# Nanobody variants against an FMN-dependent NADH:quinone oxidoreductase

The target is the FMN-dependent NADH:quinone oxidoreductase of *Dechloromonas aromatica*.

Target sequence: MKILQINASARSAGANSTRLADTVTARLLARNPNAVVELRDLASHPHPVLDEPALGALFTPADQRTAEQSARVALDDALIAQVQSVDAIVLGVPMYNFGVPVQLKTWIDAIARAGVTFHYTEKGPEGLLKGKKVYVALARGGLYRDTPADSQVPYLKSVLGFLGMTDVEFIYAEGLAMGAESASKAFAEAEAQIEELIA

Starting nanobody, numbered sequentially along the chain: QWQLVESGGGLVQAGGSLRLSCTASGRVPSSLMKGWYRQTAGNEREWVAFIMRGFYISYADSVKGRFTISRDNAKNTVYLQMNSLKPEDTAVYYCARLGSDKEQGIRELYWGQGTPVTVSS

Here is the predicted structure of the unmutated complex.
Amino acid sequence: MKILQINASARSAGANSTRLADTVTARLLARNPNAVVELRDLASHPHPVLDEPALGALFTPADQRTAEQSARVALDDALIAQVQSVDAIVLGVPMYNFGVPVQLKTWIDAIARAGVTFHYTEKGPEGLLKGKKVYVALARGGLYRDTPADSQVPYLKSVLGFLGMTDVEFIYAEGLAMGAESASKAFAEAEAQIEELIA
Amino acid sequence: QWQLVESGGGLVQAGGSLRLSCTASGRVPSSLMKGWYRQTAGNEREWVAFIMRGFYISYADSVKGRFTISRDNAKNTVYLQMNSLKPEDTAVYYCARLGSDKEQGIRELYWGQGTPVTVSS
Repeated sequence: MKILQINASARSAGANSTRLADTVTARLLARNPNAVVELRDLASHPHPVLDEPALGALFTPADQRTAEQSARVALDDALIAQVQSVDAIVLGVPMYNFGVPVQLKTWIDAIARAGVTFHYTEKGPEGLLKGKKVYVALARGGLYRDTPADSQVPYLKSVLGFLGMTDVEFIYAEGLAMGAESASKAFAEAEAQIEELIA
Repeated sequence: QWQLVESGGGLVQAGGSLRLSCTASGRVPSSLMKGWYRQTAGNEREWVAFIMRGFYISYADSVKGRFTISRDNAKNTVYLQMNSLKPEDTAVYYCARLGSDKEQGIRELYWGQGTPVTVSS
């Protein structure tokens, strides 16, 4: 079993979403002792943004690219290959301004490639990243689960599903900024969610 | 260079108790998870218990209420207290750790050598 863990927090240390993702990964390894985990912390190892030069590189035919354009596409290709190679993905995701961190968005933009991770058919788009289990570890200062204020979960379901990743589980640690007792309770409840999902 | 060494295994009668120890020595990296696994002949290693950063502890259903995992950070040691032992607890017991010192790259379990436990009926 191969697992990819992505830490999307802007903090490289002390992040609640990273702690929660680490807990999911540890539980997976407890149940799958021969598993291997590939880790990417997007705070310390960010992916470059999708900007005008990057778009230019992607839309230039491969045999006409400059060395710089080829190097940029190769960075995106490496992320795509990494995602294609794994059986499970663990995403540690804090809420920044009701959204996902920009570093996670740049990772998503890099792995979404027409003809590689999705394509169009007569019946509409079809995602190509199939057979993957995704665990999304959500850490939030307030309480958003199952309310209209939760913009993250609908977005992540949509974009992961578009890429073919339809087997997605969400783990919630909420109320983390509402006092020490609230935070302790939130982690205990999240740990129980993880144990139920990874029996 | 570092290593994990288990001790405390042996032969015990059903209903008895044993305490296993796992000591880390050398340039020991930080760990996310420390745990115990066991293996019977011809089978894969199975999870018994783990302790994770802070105080999160989890047990396999087959050992809940009988086994207790604990640690002594000053001695770099993790323990497994095994009470009310049954013949089906007979196995080689391995300690394991998951490192936490990388921000990118490969994480996998690191294993001790194993200590045999035999529970006679």

All structures and changes in binding described here are computational predictions, not measurements.

## Step 1: K102E+Q104E

K102E+Q104E is predicted to bind much more weakly than the starting baseline, and the variant cannot be placed reliably on the target. In the baseline's CDR3, Lys102 grazes target Leu39, while Gln104 lies against target His45 and hydrogen-bonds to it. The edits create a run of acidic residues near target Asp41, so repulsion is a plausible cause.

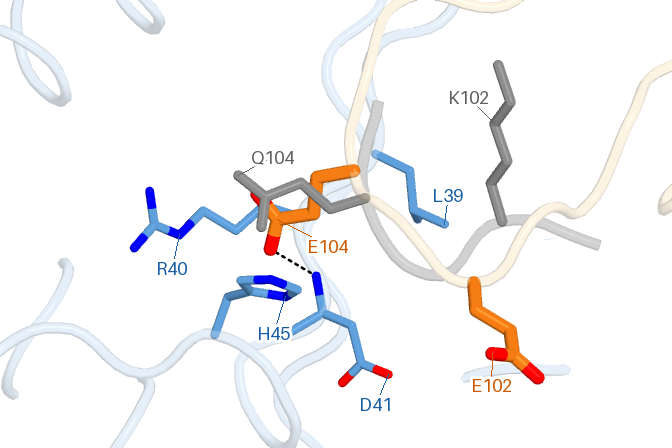
Q104E+K102E near target Leu39, Arg40, Asp41 and His45, with old side chains in gray, new ones in orange and target residues in blue. Here and below, any dashes link polar atoms that lie close in one sampled model; only those that persist from model to model count as bonds in the text.

## Step 2: M52N+E103V

M52N+E103V ranks far lower and yields no dependable complex. In the baseline, Met52 of CDR2 rests on the target helix at Asp22 and Thr23, while Glu103 hydrogen-bonds to target Ser44 and, backbone to backbone, to Asp41. The shorter, polar asparagine may cover the helix poorly, or valine may distort CDR3; the effects cannot be separated.

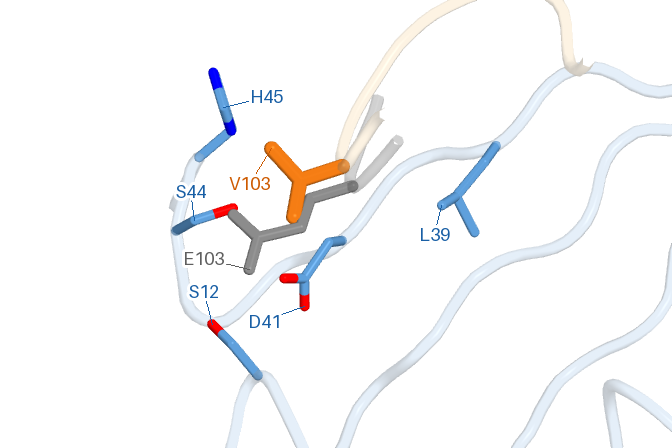
E103V with target Ser12, Leu39, Asp41, Ser44 and His45.

## Step 3: R53K+Q104V

R53K+Q104V ranks about level with the baseline and is not kept. Lys53 does not reproduce the salt bridge from Arg53 to target Asp22, and Val104 still touches target His45 but loses the hydrogen bond. Neither polar interaction appears essential, although packing also shifts elsewhere.

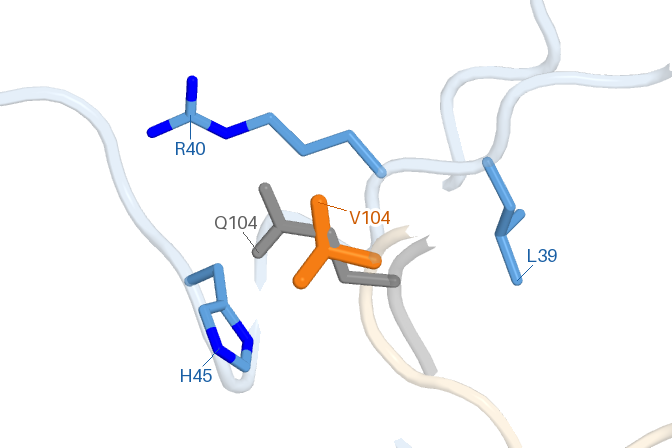
Q104V with target Leu39, Arg40 and His45.

## Step 4: Y56E+R107K

Y56E+R107K is expected to be a much weaker binder, and its placement is uncertain. Baseline Tyr56 covers target Thr23, Glu191 and Glu195, so a glutamate here would probably face like charges. Arg107 forms a salt bridge with target Asp22 and a backbone hydrogen bond with Val37; lysine preserves its charge but has less reach.

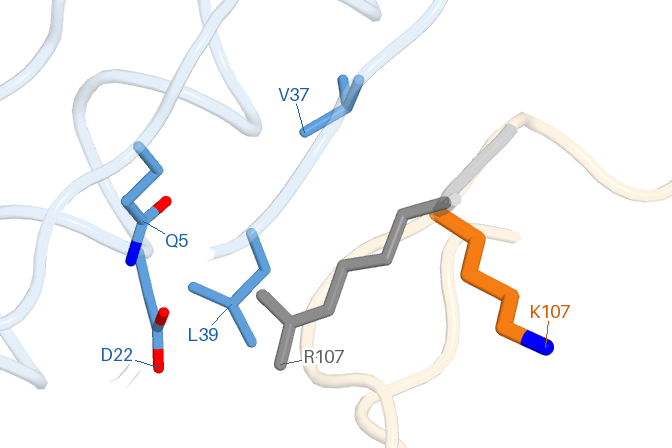
R107K with target Gln5, Asp22, Val37 and Leu39.

## Step 5: Q104R

Q104R is predicted to boost binding greatly, and the variant becomes the baseline. Whereas Gln104 engages target His45, Arg104 has no stable partner, and neighboring Glu103 loses its hydrogen bonds to target Asp41 and Ser44. Elsewhere, binder Met33 and Phe50 gain contact with target Leu29 and Ala26, respectively. The nanobody may settle differently against the helix, but the contacts do not readily explain so large a gain.

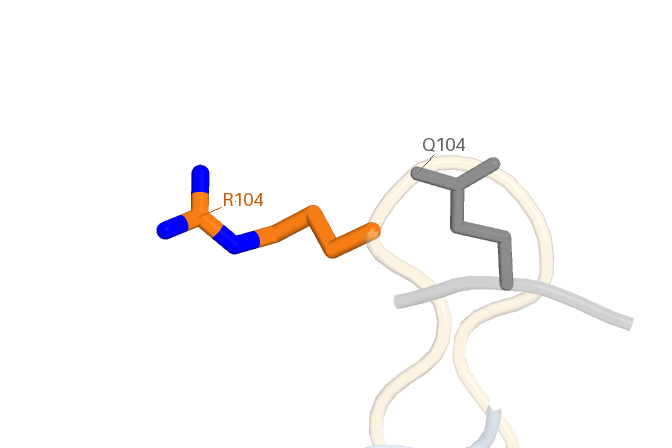
Q104R, with the old binder laid onto the new pose and no target residue close enough to draw.

## Step 6: M52Y+S58H

M52Y+S58H is predicted to diminish binding sharply, leaving no trustworthy binding geometry. Baseline Met52 fits against target Asp22, Thr23 and Ala26, and Ser58 hydrogen-bonds to target Arg27. Both edits put rigid rings where a flexible or small side chain meets the helix, which suggests crowding.

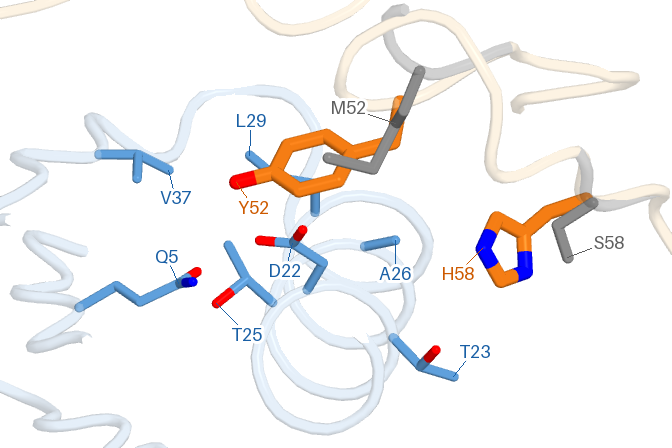
M52Y+S58H, with the old binder laid onto the new pose, near target residues including Asp22, Thr23 and Ala26.

## Step 7: L32I+R107I

L32I+R107I is predicted to bind more tightly, and both edits are carried forward. In CDR1, Ile32 touches target Asp22 as leucine does. Ile107 gives up the salt bridge to Asp22 but keeps the backbone bond to target Val37 and nestles among Gln5, Thr25, Val37 and Leu39. Binder Lys102 also gains contact with target Ser12 and Asp41. A nonpolar side chain seems to suit the patch between helix and strands, though R107I is not tested alone.

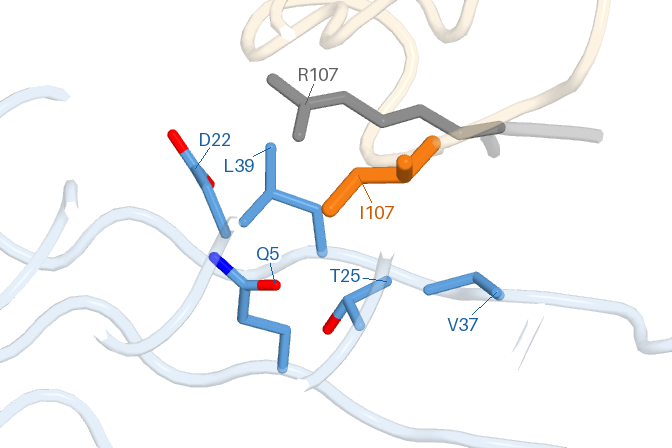
R107I with target Gln5, Asp22, Thr25, Val37 and Leu39.

## Step 8: I32N+S58E

I32N+S58E ranks far below the new baseline, and no credible complex emerges. Asparagine replaces a nonpolar side chain that leans on target Asp22. Baseline Ser58 hydrogen-bonds to target Arg27 and Glu195; a glutamate could in principle pair with the arginine, but may be too long for the site or be repelled by Glu195.

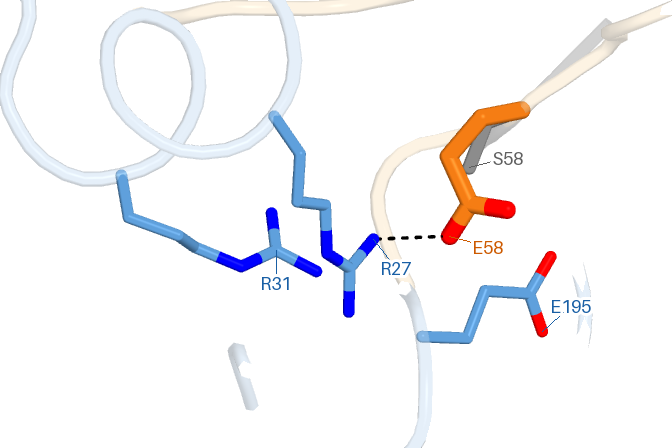
S58E with target Arg27, Arg31 and Glu195.

## Step 9: M52L+R53N

With M52L+R53N, the nanobody is predicted to bind far more weakly. Leu52 retains methionine's contacts with target Thr23 and Ala26 but not Asp22, and Asn53 only brushes the helix where Arg53 forms a salt bridge. Binder Tyr56 also slips off target Thr23. Since loss of that bridge is tolerated in step 3, the branched leucine may be at fault, although asparagine could carry its own cost.

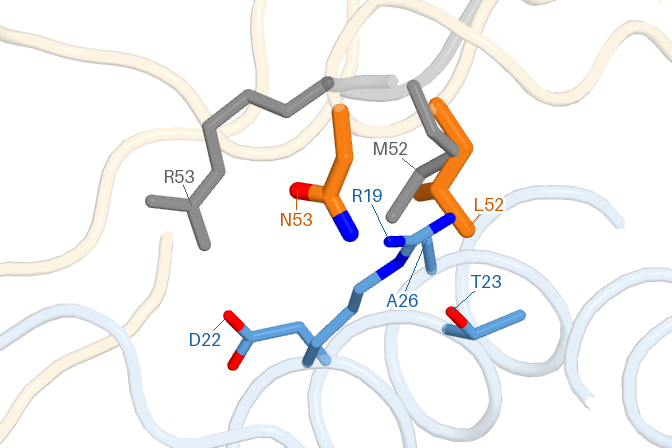
M52L+R53N with target Arg19, Asp22, Thr23 and Ala26.

## Step 10: Y56H+K102E

Y56H+K102E is expected to be a far weaker binder. His56 hydrogen-bonds to target Glu191 and Glu195 but lacks tyrosine's contact with Thr23. Baseline Lys102 forms a salt bridge with target Asp41 and a hydrogen bond to the Ser12 backbone; Glu102 loses both and sets a negative charge beside Asp41. The charge reversal and the smaller ring may each contribute.

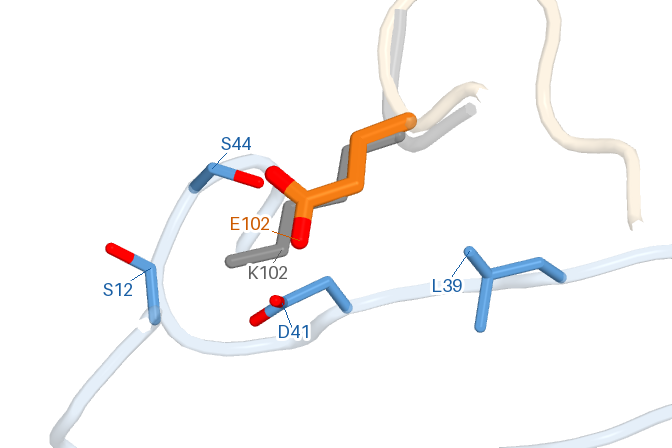
K102E with target Ser12, Leu39, Asp41 and Ser44.

## Step 11: E103T+G105I

E103T+G105I ranks much lower, with no well-defined position on the target. Baseline Glu103 only skims target His45, whereas Gly105 makes a backbone hydrogen bond with Leu39 on a target strand. Both replacements branch close to the main chain and may hinder the loop shape that this pairing requires.

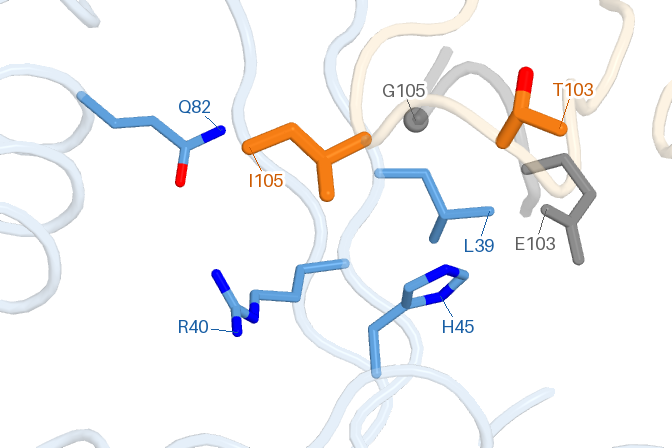
G105I+E103T with target Leu39, Arg40, His45 and Gln82.

## Step 12: F55G+G99I

F55G+G99I is expected to be a stronger binder and becomes the baseline. Neither position touches the target consistently before or after the edits, so contacts do not account for the gain. Adding a glycine to CDR2 and removing one from CDR3 could instead alter the conformations these loops prefer.

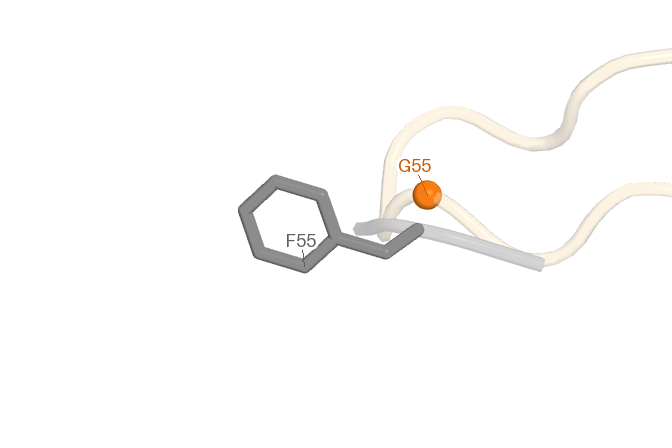
F55G, with no target residue near enough to be shown.

## Step 13: G54Q+E103L

G54Q+E103L leaves predicted binding essentially unchanged, and the baseline stands. Glycine at 54 scarcely reaches target Arg19, while Gln54 lies against it and hydrogen-bonds to Thr23. Leu103, like glutamate, stays at the edge of target His45. Binder Lys102 loses its salt bridge to target Asp41, which may offset the added contacts.

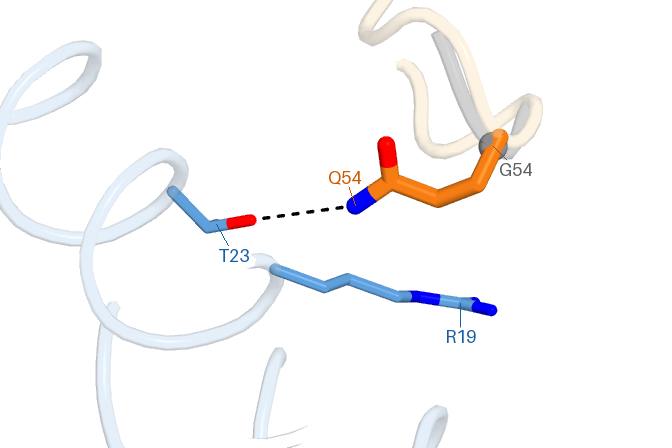
G54Q with target Arg19 and Thr23.

## Step 14: Y56N+I107W

Y56N+I107W is predicted to diminish binding greatly. Asn56 hydrogen-bonds to target Thr23 and Glu191 but loses tyrosine's hold on Glu195. Trp107 keeps isoleucine's contacts and extends to target Asp22 and Leu29. Despite new salt bridges elsewhere, binder Met33 and Leu98 leave target Ala26, and binder Tyr37 loses its hydrogen bond to the Leu29 backbone. The bulky indole may be wedging the nanobody away from the helix.

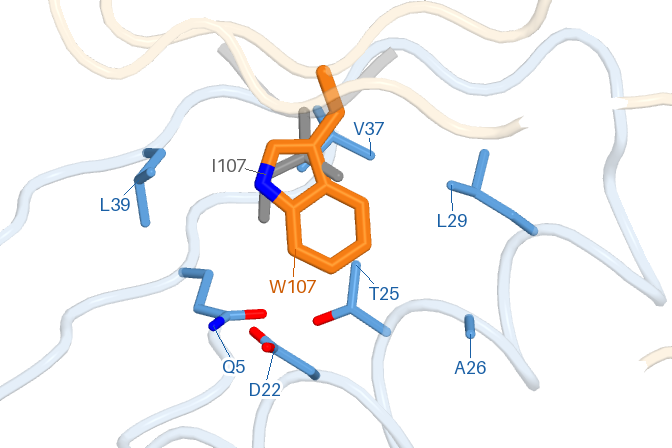
I107W with target Gln5, Asp22, Thr25, Ala26, Leu29, Val37 and Leu39.

## Step 15: E103Q+G105F

E103Q+G105F ranks slightly lower. Gln103 remains as peripheral as glutamate, while Phe105 keeps the backbone bond to target Leu39 and adds contact with His45. Binder Phe50, however, parts from target Arg27. Position 105 can evidently hold a large side chain, but here the extra contact brings no net benefit.

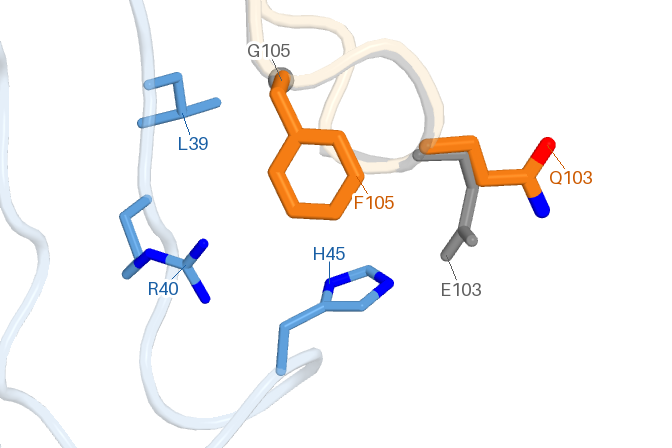
G105F+E103Q with target Leu39, Arg40 and His45.

## Step 16: K102L+I107M

K102L+I107M is predicted to bind about as tightly as the baseline and is not adopted. Met107 reproduces the contacts of isoleucine. Leu102 gives up lysine's salt bridge and hydrogen bond but lies against target Leu39 and Asp41, suggesting that nonpolar contact can stand in for those interactions.

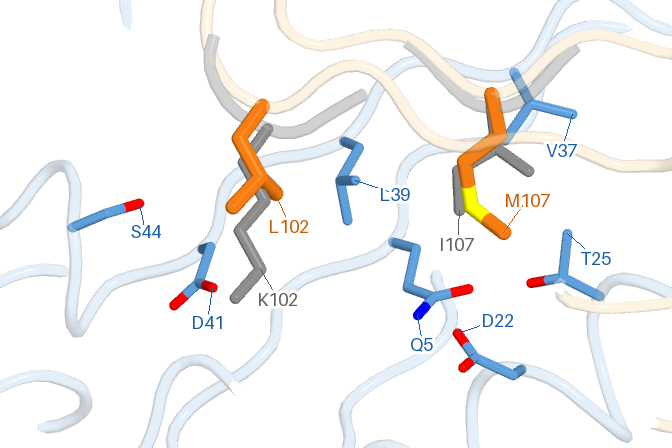
I107M+K102L with target residues including Gln5, Thr25, Val37, Leu39 and Asp41.

## Step 17: K102E+I107M

K102E+I107M is predicted to bind more weakly. Met107 again matches isoleucine's contacts, while Glu102 trades lysine's polar interactions for a hydrogen bond to target Ser44 and sits close to the acidic Asp41. This variant differs from that of step 16 only at 102, so the drop traces to glutamate, most likely through charge repulsion.

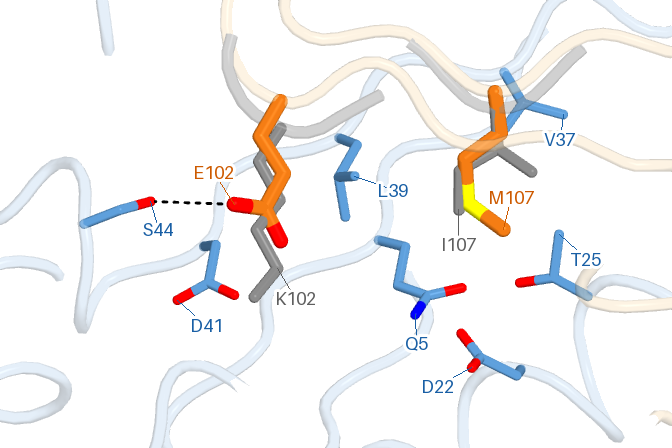
I107M+K102E with target residues including Thr25, Val37, Leu39, Asp41 and Ser44.

## Step 18: D101M+G105L

D101M+G105L is expected to be a weaker binder. Residue 101 makes only glancing contact with target Leu39 in either form. Leu105 preserves glycine's backbone bond to Leu39 and also meets target His45. The contacts show no clear defect; the cost may lie in the loop's loss of glycine flexibility or of the aspartate.

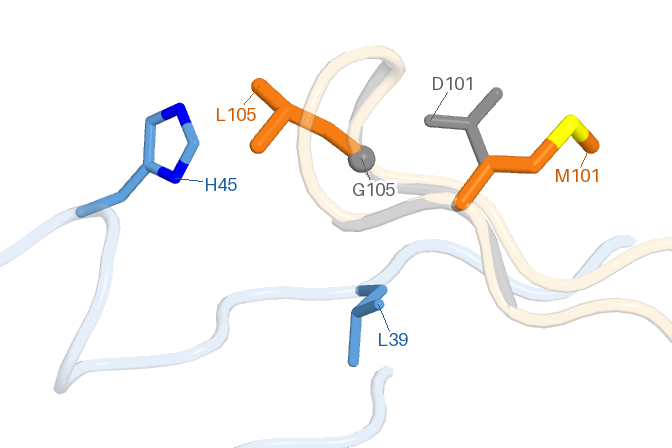
G105L+D101M with target Leu39 and His45.

## Step 19: Y56N

Y56N alone ranks lower than the baseline. Tyrosine spans target Thr23, Glu191 and Glu195 and hydrogen-bonds to Glu195, whereas Asn56 touches only Glu191. Binder Phe50 and Met52 also lose contact with target Arg27 and Asp22, respectively, so the ring probably helps seat CDR2. The larger drop in step 14 implies that I107W adds a penalty in that pairing.

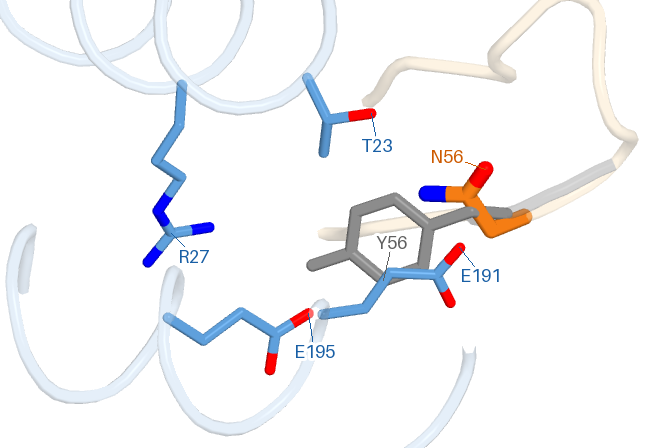
Y56N with target Thr23, Arg27, Glu191 and Glu195.

## L32I+F55G+G99I+Q104R+R107I

The best design is the baseline set in step 12, which includes the edits of steps 5 and 7. It is predicted to bind far more tightly than the starting nanobody, and its interface is modelled with confidence.

Final sequence: QWQLVESGGGLVQAGGSLRLSCTASGRVPSSIMKGWYRQTAGNEREWVAFIMRGGYISYADSVKGRFTISRDNAKNTVYLQMNSLKPEDTAVYYCARLISDKERGIIELYWGQGTPVTVSS

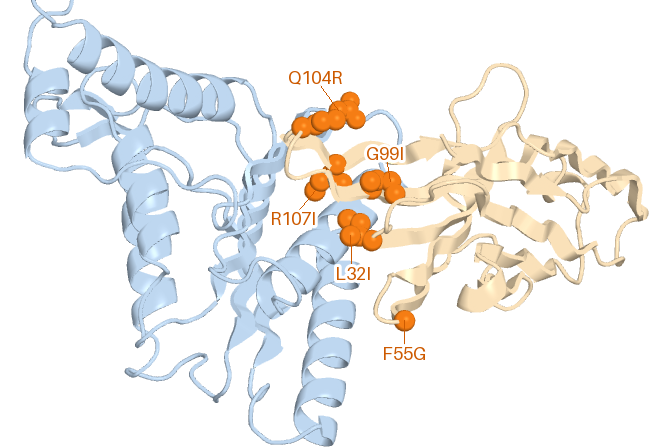
The final complex, with the target in pale blue, the binder in pale orange and side chains that differ from the start as orange spheres.

The predictions favor a largely nonpolar binder surface over the target helix from Asp22 to Ala30 and the adjoining Pro33. Binder Ile32, Met33, Tyr37, Trp47, Phe50, Met52, Leu98 and Leu109 supply it, though only 32 and 52 are varied here. The preferred residues are leucine or isoleucine at 32, flexible methionine at 52, a small serine at 58 to bond with target Arg27, and tyrosine at 56 to span target Thr23, Glu191 and Glu195.

In CDR3, they favor backbone pairing of positions 105 and 107 with target Leu39 and Val37, using glycine at 105 and a medium-sized nonpolar side chain, isoleucine or methionine, at 107. Lysine or leucine suits 102. Arg104 and the Gly55 and Ile99 pair are favored without any lasting target contact. The predictions argue against acidic residues at 56, 58 and 102, which face target carboxylates, against shortening Tyr56, and, less certainly because the edits come in pairs, against added bulk at 52, 58, 105 and 107.